The starting design was a 125-residue nanobody directed at a DUF6894 family protein from Methylobacterium. It sat with all three CDR loops against a surface of helices, strands and loops, where acidic residues lay beside hydrophobic ones. Every structure and change in binding described here was predicted, not measured.

The target sequence: MARYFFDVIDGRTISDEVGLDLADLAALRREAMRLLPEIARDEMHNDDRDVQTLAIMVRDEAGQPIYTANLSYAGIWLRS

The starting nanobody: DVQLVESGGGLVQPGGSLRLSCAASGRTSDIRTMGWFRQAPGKAREFVVAILRGGSTHDAVSLEGRFTISRDNAKNTVYLQINSLRPEDTAVYYCASSEQYLLYLAYYPEAWDYWGQGTLVTVSS

Folding the sequences together gives this model.
Amino acid sequence: MARYFFDVIDGRTISDEVGLDLADLAALRREAMRLLPEIARDEMHNDDRDVQTLAIMVRDEAGQPIYTANLSYAGIWLRS
Amino acid sequence: DVQLVESGGGLVQPGGSLRLSCAASGRTSDIRTMGWFRQAPGKAREFVVAILRGGSTHDAVSLEGRFTISRDNAKNTVYLQINSLRPEDTAVYYCASSEQYLLYLAYYPEAWDYWGQGTLVTVSS
Repeated sequence: MARYFFDVIDGRTISDEVGLDLADLAALRREAMRLLPEIARDEMHNDDRDVQTLAIMVRDEAGQPIYTANLSYAGIWLRS
Repeated sequence: DVQLVESGGGLVQPGGSLRLSCAASGRTSDIRTMGWFRQAPGKAREFVVAILRGGSTHDAVSLEGRFTISRDNAKNTVYLQINSLRPEDTAVYYCASSEQYLLYLAYYPEAWDYWGQGTLVTVSS
């Protein structure tokens, strides 16, 4: 068991100051991959943006980044 | 700062329903999660339900779907619908908000940035 911190970057850095105890790095990866699409799905219903990049940066207890996952989306009008 | 004001608490009979409201004001554009906690006498404050700013919701597994959160973005207000009320639901219900996207972190009171004053729900026979 070790504690990992899942920061979210959505144009601002939103630091995780609580953390989550996880058994191994496979569990860490699964959690990052679970969180990222949930945030993205929620953010795409927000009509403020057509373009966004979302990232999760996972830090260990020493504050060192050890895993990152990114997702970008773009909506483009093709009128005329 | 964010200010949160709950309303709608009161006395209800077992099996009844109640809808609580939480109006948010101040720096509301930074809010990414709103939700509800409750605290029964002599117990710790406990997570009930949360809603992300895009509308995604999740609730405490132990409450088995009896608690539903909804939101009116035009009014910066979230609602808690409580159905099939039981005496053990008697508690002070607190609205809370966070600048973080709270999924599993929603269970941790320390992850929430602002809290309302609470509204009392009493379920009696």

Numbering runs sequentially along each chain, not by an antibody scheme. In CDR1, D30 and R32 formed salt bridges with target R12 and D10, respectively. CDR2 gathered around target D42, while its R53 bridged to target D10 and E43. CDR3 supplied most of the hydrophobic contact, with Y101 lying among target V8, I14 and I39. This nanobody was the first reference, meaning the best design so far, on which the next was built.

The first design combined L103R and L105F in CDR3. L103 had rested against target L35 and E38, and L105 against target V18. Relative to the reference, this pair was expected to bind far worse. No reliable pose emerged, though a charge beside hydrophobic target L35 or the added bulk at 105 could have been responsible.

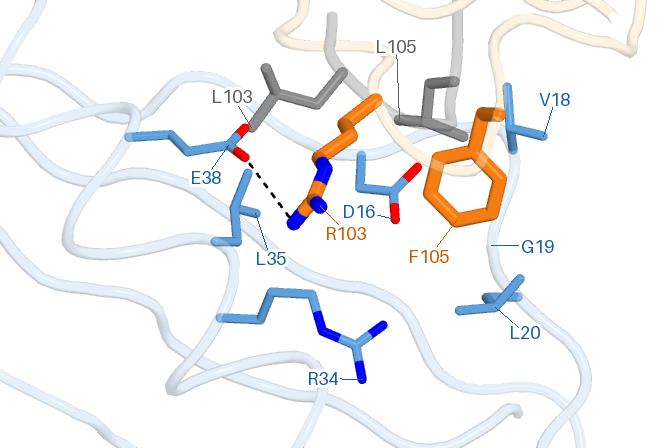
L103R and L105F near target V18, L35 and E38, with old side chains gray, new ones orange and target residues blue. The close-ups each come from a single predicted structure, whose polar contacts are dashed; the discussion ignores those that don't recur across predictions.

Next came D30I and L103M, changing the partner of target R12 and the leucine against target L35 and E38. So, this design versus the reference: it was predicted to bind more weakly. M103 kept the leucine's contacts, but I30 made no lasting one, and the bridge from R53 to target D10 also went. The missing charge pairs plausibly outweighed new hydrogen bonds from S56 to target E38 and R41.

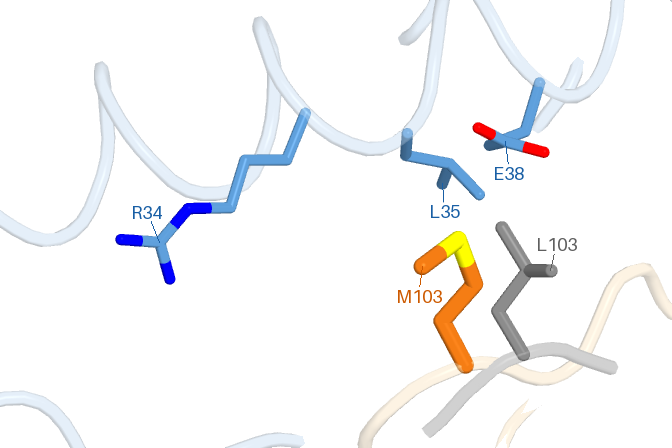
L103M beside target R34, L35 and E38.

In CDR2, L52Q and G55Y replaced residues that met target D42, the leucine by packing and the glycine through a backbone hydrogen bond. Put simply, the pair was predicted to make the binder stick far less tightly. It could not be placed with confidence. Glycine allows backbone shapes that tyrosine resists, so the loop may have been distorted.

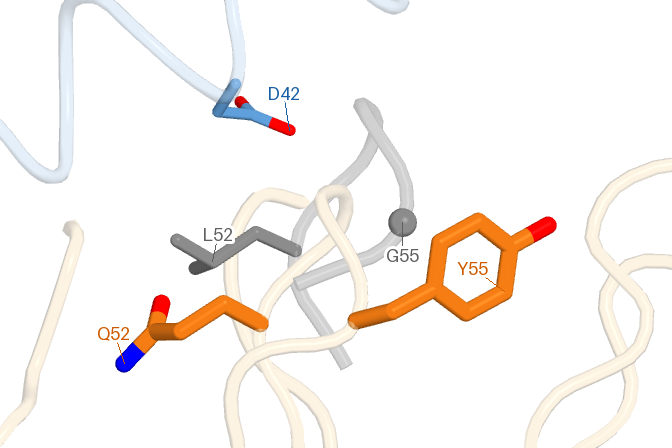
L52Q and G55Y around target D42.

R32K was then paired with Y104H. R32 had bridged to target D10 and leaned on target I14, while Y104 had touched target E31 and L35. The predicted result was a poorer binder than the reference. K32 only grazed target D10 and E43, and R53 lost its own bridge to that aspartate. H104 met target L20 and hydrogen-bonded to target E31, which left the loosened hold on target D10 as the likelier explanation.

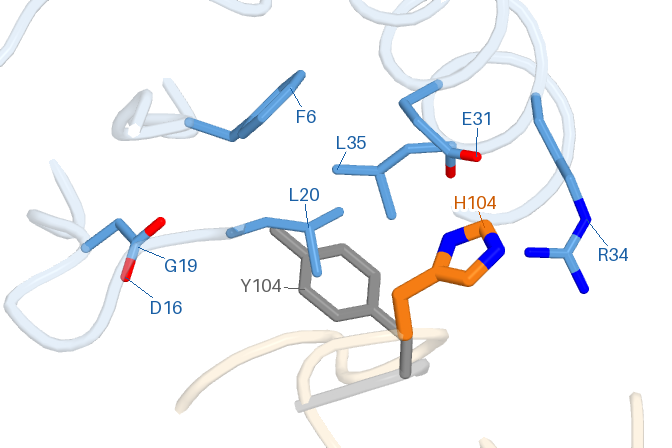
Y104H among target F6, L20, E31 and L35.

Another design joined Y104H to Q100N, replacing the tyrosine against target E31 and L35 and shortening the glutamine against target I14. Relative to the reference, it was predicted to bind better, and both substitutions were carried forward. N100 still touched target I14, while H104 settled against target F6, L20 and L35. The smaller ring may have fitted that patch more comfortably, though neither substitution was tried alone.

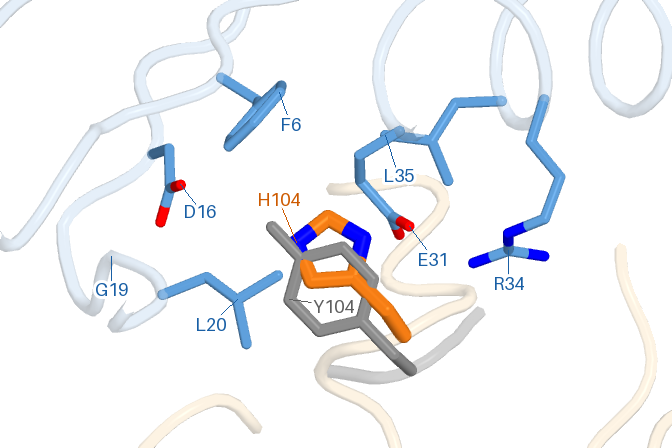
Y104H with target F6, L20, E31 and L35 around it.

On this new reference came H58N and L105Y. H58 had no stable contact with the target, and L105 lay on target V18. So, set against the reference, the design was expected to bind about the same, and it was not kept. N58 stayed uninvolved, whereas Y105 spread across target D16, V18, G19 and L20, hydrogen-bonding to the aspartate and the glycine's backbone. Those bonds may only have repaid the cost of displacing water.

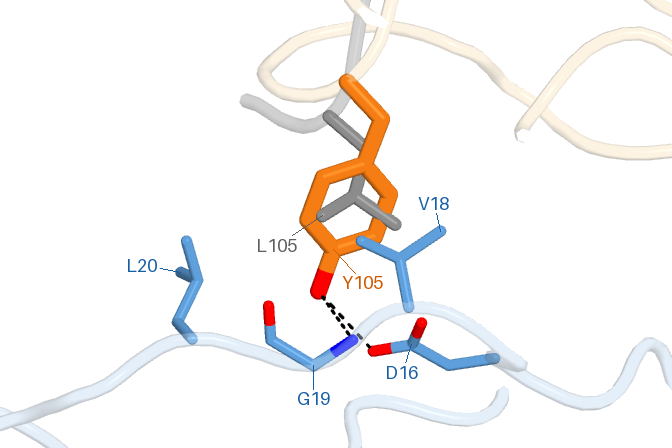
L105Y beside target D16, V18, G19 and L20.

L52K and S56K put lysines where both old residues had touched target D42, the serine with hydrogen bonds as well. Put simply, the modelled binder stuck less tightly. Both lysines bridged to target E38, and K52 also to target D42, but K56 sat near the positive target R34. The pose shifted and CDR1 lost its original salt bridges, suggesting that the new charge pairs came at the expense of the old.

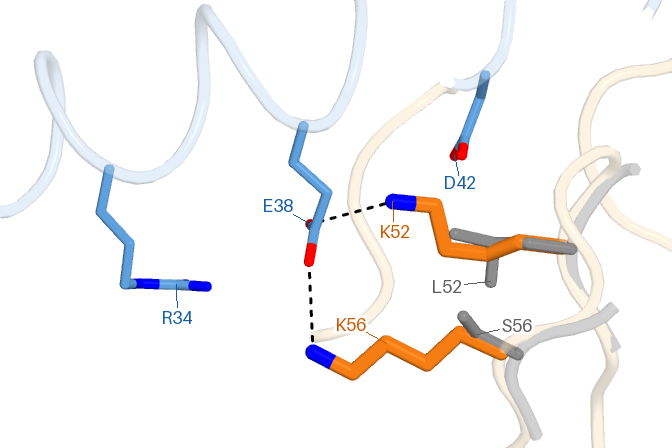
L52K and S56K near target R34, E38 and D42, with the old binder laid onto the new pose.

H58K and N100H changed a histidine with no regular partner and the asparagine against target I14. This binder was computed to be about on par with the reference, which stayed in place. K58 found no partner either. H100 kept the contact with target I14 and added a hydrogen bond to the backbone of target S15, apparently with little net benefit.

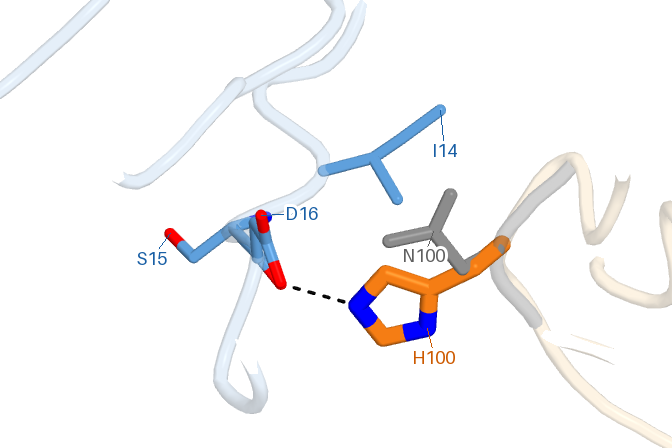
N100H beside target I14, S15 and D16.

R32K then returned with L52W, altering the arginine at target D10 and I14 and the leucine at target D42. Relative to the reference, the design was expected to bind far worse. There was no trustworthy pose to inspect. Lysine may again have been a poor stand-in for arginine's broad charged tip, and tryptophan may have crowded CDR2.

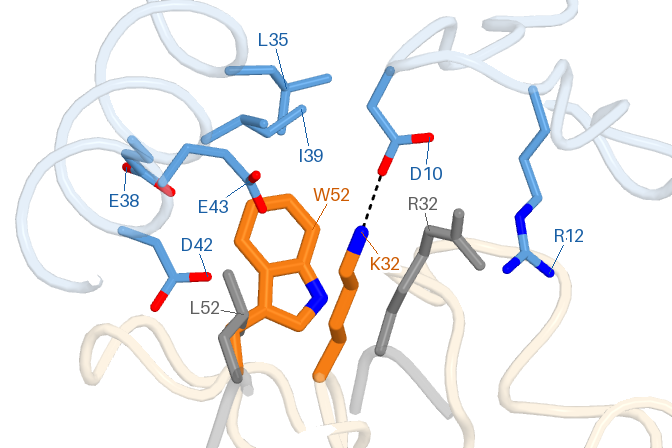
R32K and L52W with target D10, R12, D42 and E43.

Y101I and L103G reached into the middle of the interface. Y101 had contacted target V8, D10, I14, I39 and E43, hydrogen-bonding to the aspartate, and L103 had covered target L35, E38 and I39. So, this design versus the reference: predicted binding was far weaker. No convincing pose was found, perhaps because removing both a ring and a whole side chain left too little to cover the hydrophobic surface.

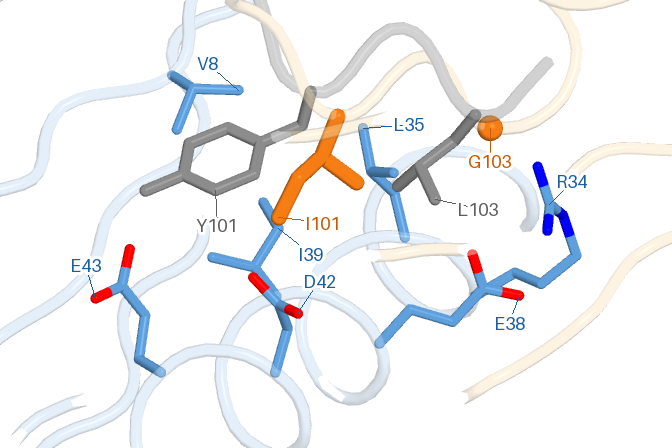
Y101I and L103G near target V8, L35, E38 and I39.

The next design carried S56Y and Y107I. S56 had held target D42 through packing and hydrogen bonds, while Y107 had no persistent target contact. Put simply, the pair was predicted to make the binder stick more tightly, and it became the reference. Y56 kept the backbone hydrogen bond and lay against target R41 as well as D42, while I107 stayed out of contact. An aromatic ring packs well against arginine, which may explain the gain, although an indirect effect of I107 could not be excluded.

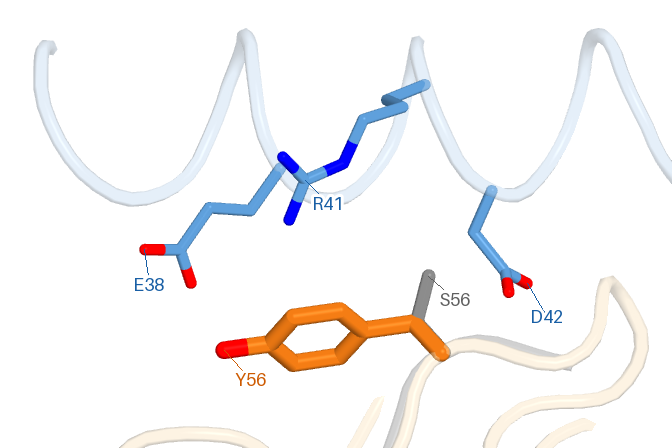
S56Y beside target E38, R41 and D42.

From there, L52G and L105P replaced the leucines against target D42 and V18. The modelled result was a far poorer binder than the reference. G52 lost touch with the target, P105 met target D16 instead of V18, and CDR1's bridges to target D10 and R12 disappeared. Loosening one loop while constraining another may have disturbed how the whole binder sat.

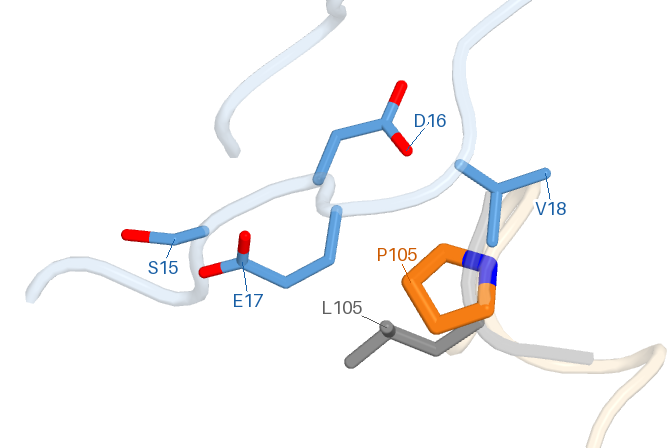
L105P near target D16 and V18, with the old binder laid onto the new pose.

D30E and H104F followed. D30 paired with target R12, and in this reference H104 touched target F6, L20 and E31, hydrogen-bonding to the glutamate. Relative to the reference, the pair was predicted to bind far worse. Yet E30 kept the salt bridge, and F104 rested on target F6, L20 and L35. Losing the bond to target E31 may have mattered, but H104 had lacked it when first adopted, so the contacts did not explain so large a drop.

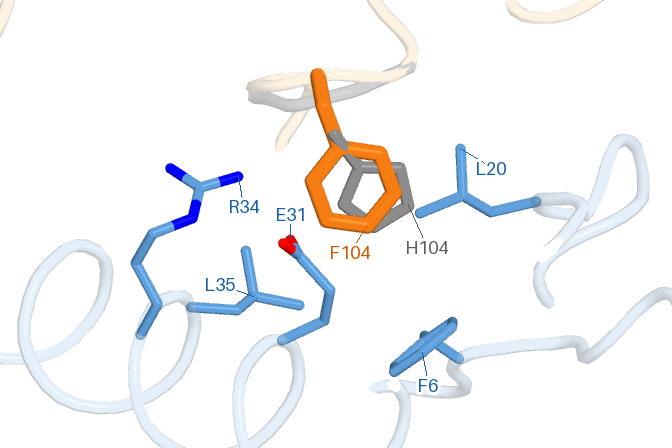
H104F among target F6, L20, E31 and L35.

E99D and N100K changed neighbours in CDR3, where E99 now bridged to target R12 and N100 touched target I14. So, compared with the reference, this design was computed to bind far more weakly. Both new residues kept those contacts, and D99 added a backbone hydrogen bond to target R12. The cost may have arisen elsewhere, as R53 traded target D10 for D42, R32 left target I14, and L52 left target D42.

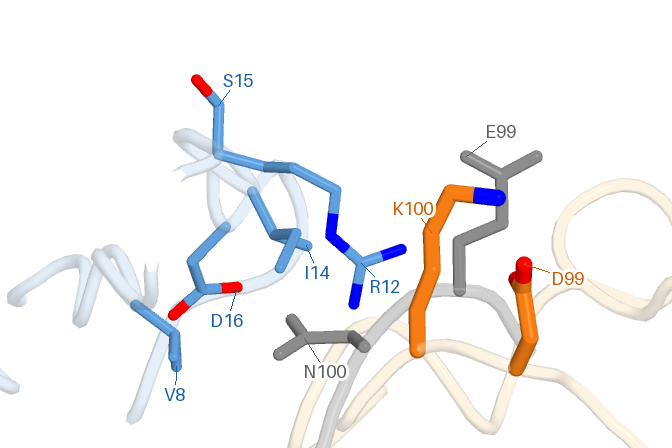
E99D and N100K near target R12, I14 and D16.

Y101L and L105F replaced the tyrosine that lay among target V8, I14 and I39 and hydrogen-bonded to target D10 and E43, along with the leucine on target V18. Put simply, the binder was expected to stick far less tightly. Its placement was uncertain. Leucine offers neither tyrosine's flat ring nor its hydroxyl, a plausible cause, though F105 may have contributed.

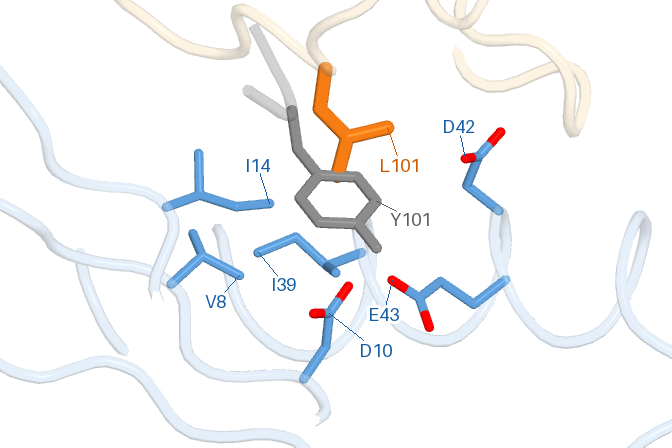
Y101L among target V8, D10, I14, I39 and E43.

G54P and E110D altered a glycine whose backbone bonded to target D42 and a glutamate that lay against target V18. This was predicted to be a far poorer binder than the reference, and it yielded no dependable pose. Proline has no backbone amide hydrogen and restricts turns, so it may have broken the grip on target D42, though the shorter acid at 110 could also have mattered.

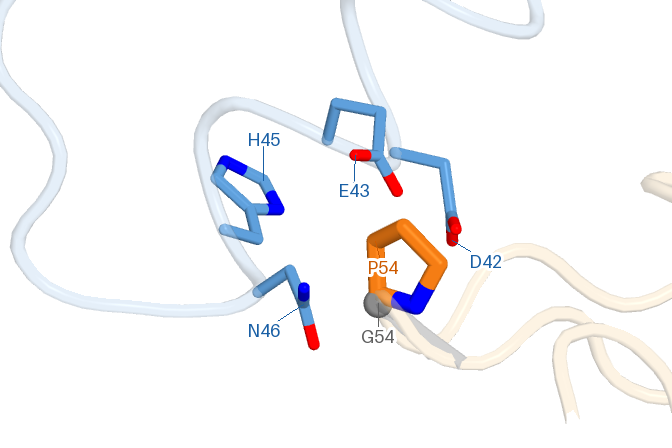
G54P near target D42, E43, H45 and N46, with the variant laid onto the earlier design's pose.

R32W and L105K replaced the arginine at target D10 and I14 and the leucine at target V18. Relative to the reference, the design was computed to bind far worse. No clear binding arrangement emerged. Tryptophan cannot form the arginine's salt bridge, and lysine would bring charge to a hydrophobic contact, so either could have been to blame.

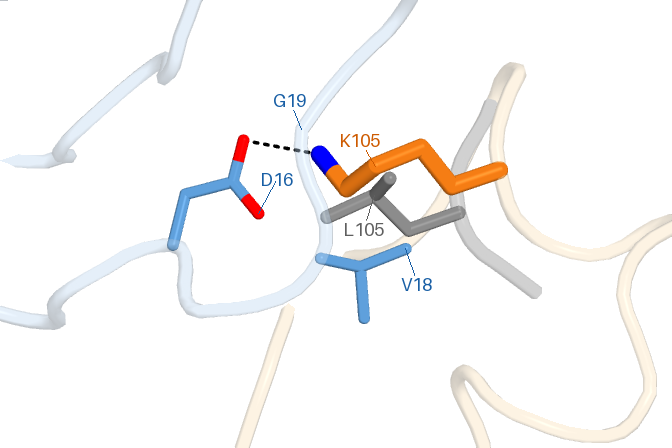
L105K beside target D16, V18 and G19.

The best design overall thus carried S56Y, Q100N, Y104H and Y107I. It was predicted to bind far better than the start, with moderate confidence in its modelled interface.

Its sequence: DVQLVESGGGLVQPGGSLRLSCAASGRTSDIRTMGWFRQAPGKAREFVVAILRGGYTHDAVSLEGRFTISRDNAKNTVYLQINSLRPEDTAVYYCASSENYLLHLAIYPEAWDYWGQGTLVTVSS

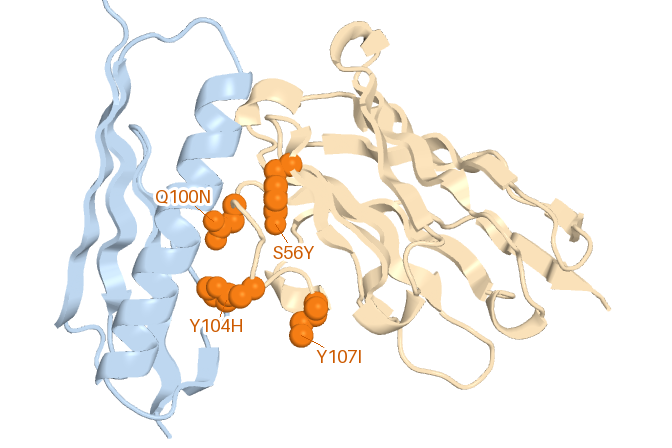
The final complex, with the target pale blue, the binder pale orange and the side chains that differ from the start as orange spheres.

What, then, did this target want? The predictions favored a tyrosine at binder position 101, with its ring among target V8, I14 and I39 and its hydroxyl available to target D10 and E43. Around it they favored leucine at 103 against target L35, histidine at 104 near target F6, L20 and E31, and a neutral polar residue at 100 on target I14. At 105, leucine or tyrosine served to cover target V18. In CDR2, they favored L52, G54 and G55 around target D42, with a tyrosine at 56 reaching target R41. The preferred charges were arginines at 32 and 53 facing target D10, and D30 and E99 facing target R12.

Because substitutions came in pairs, each of these preferences remained an inference. Taken together, the predictions argued against replacing R32, L52, Y101 or the CDR2 glycines, against putting charge on the hydrophobic contacts, and against gaining new contacts at the cost of the salt bridges to target D10 and R12.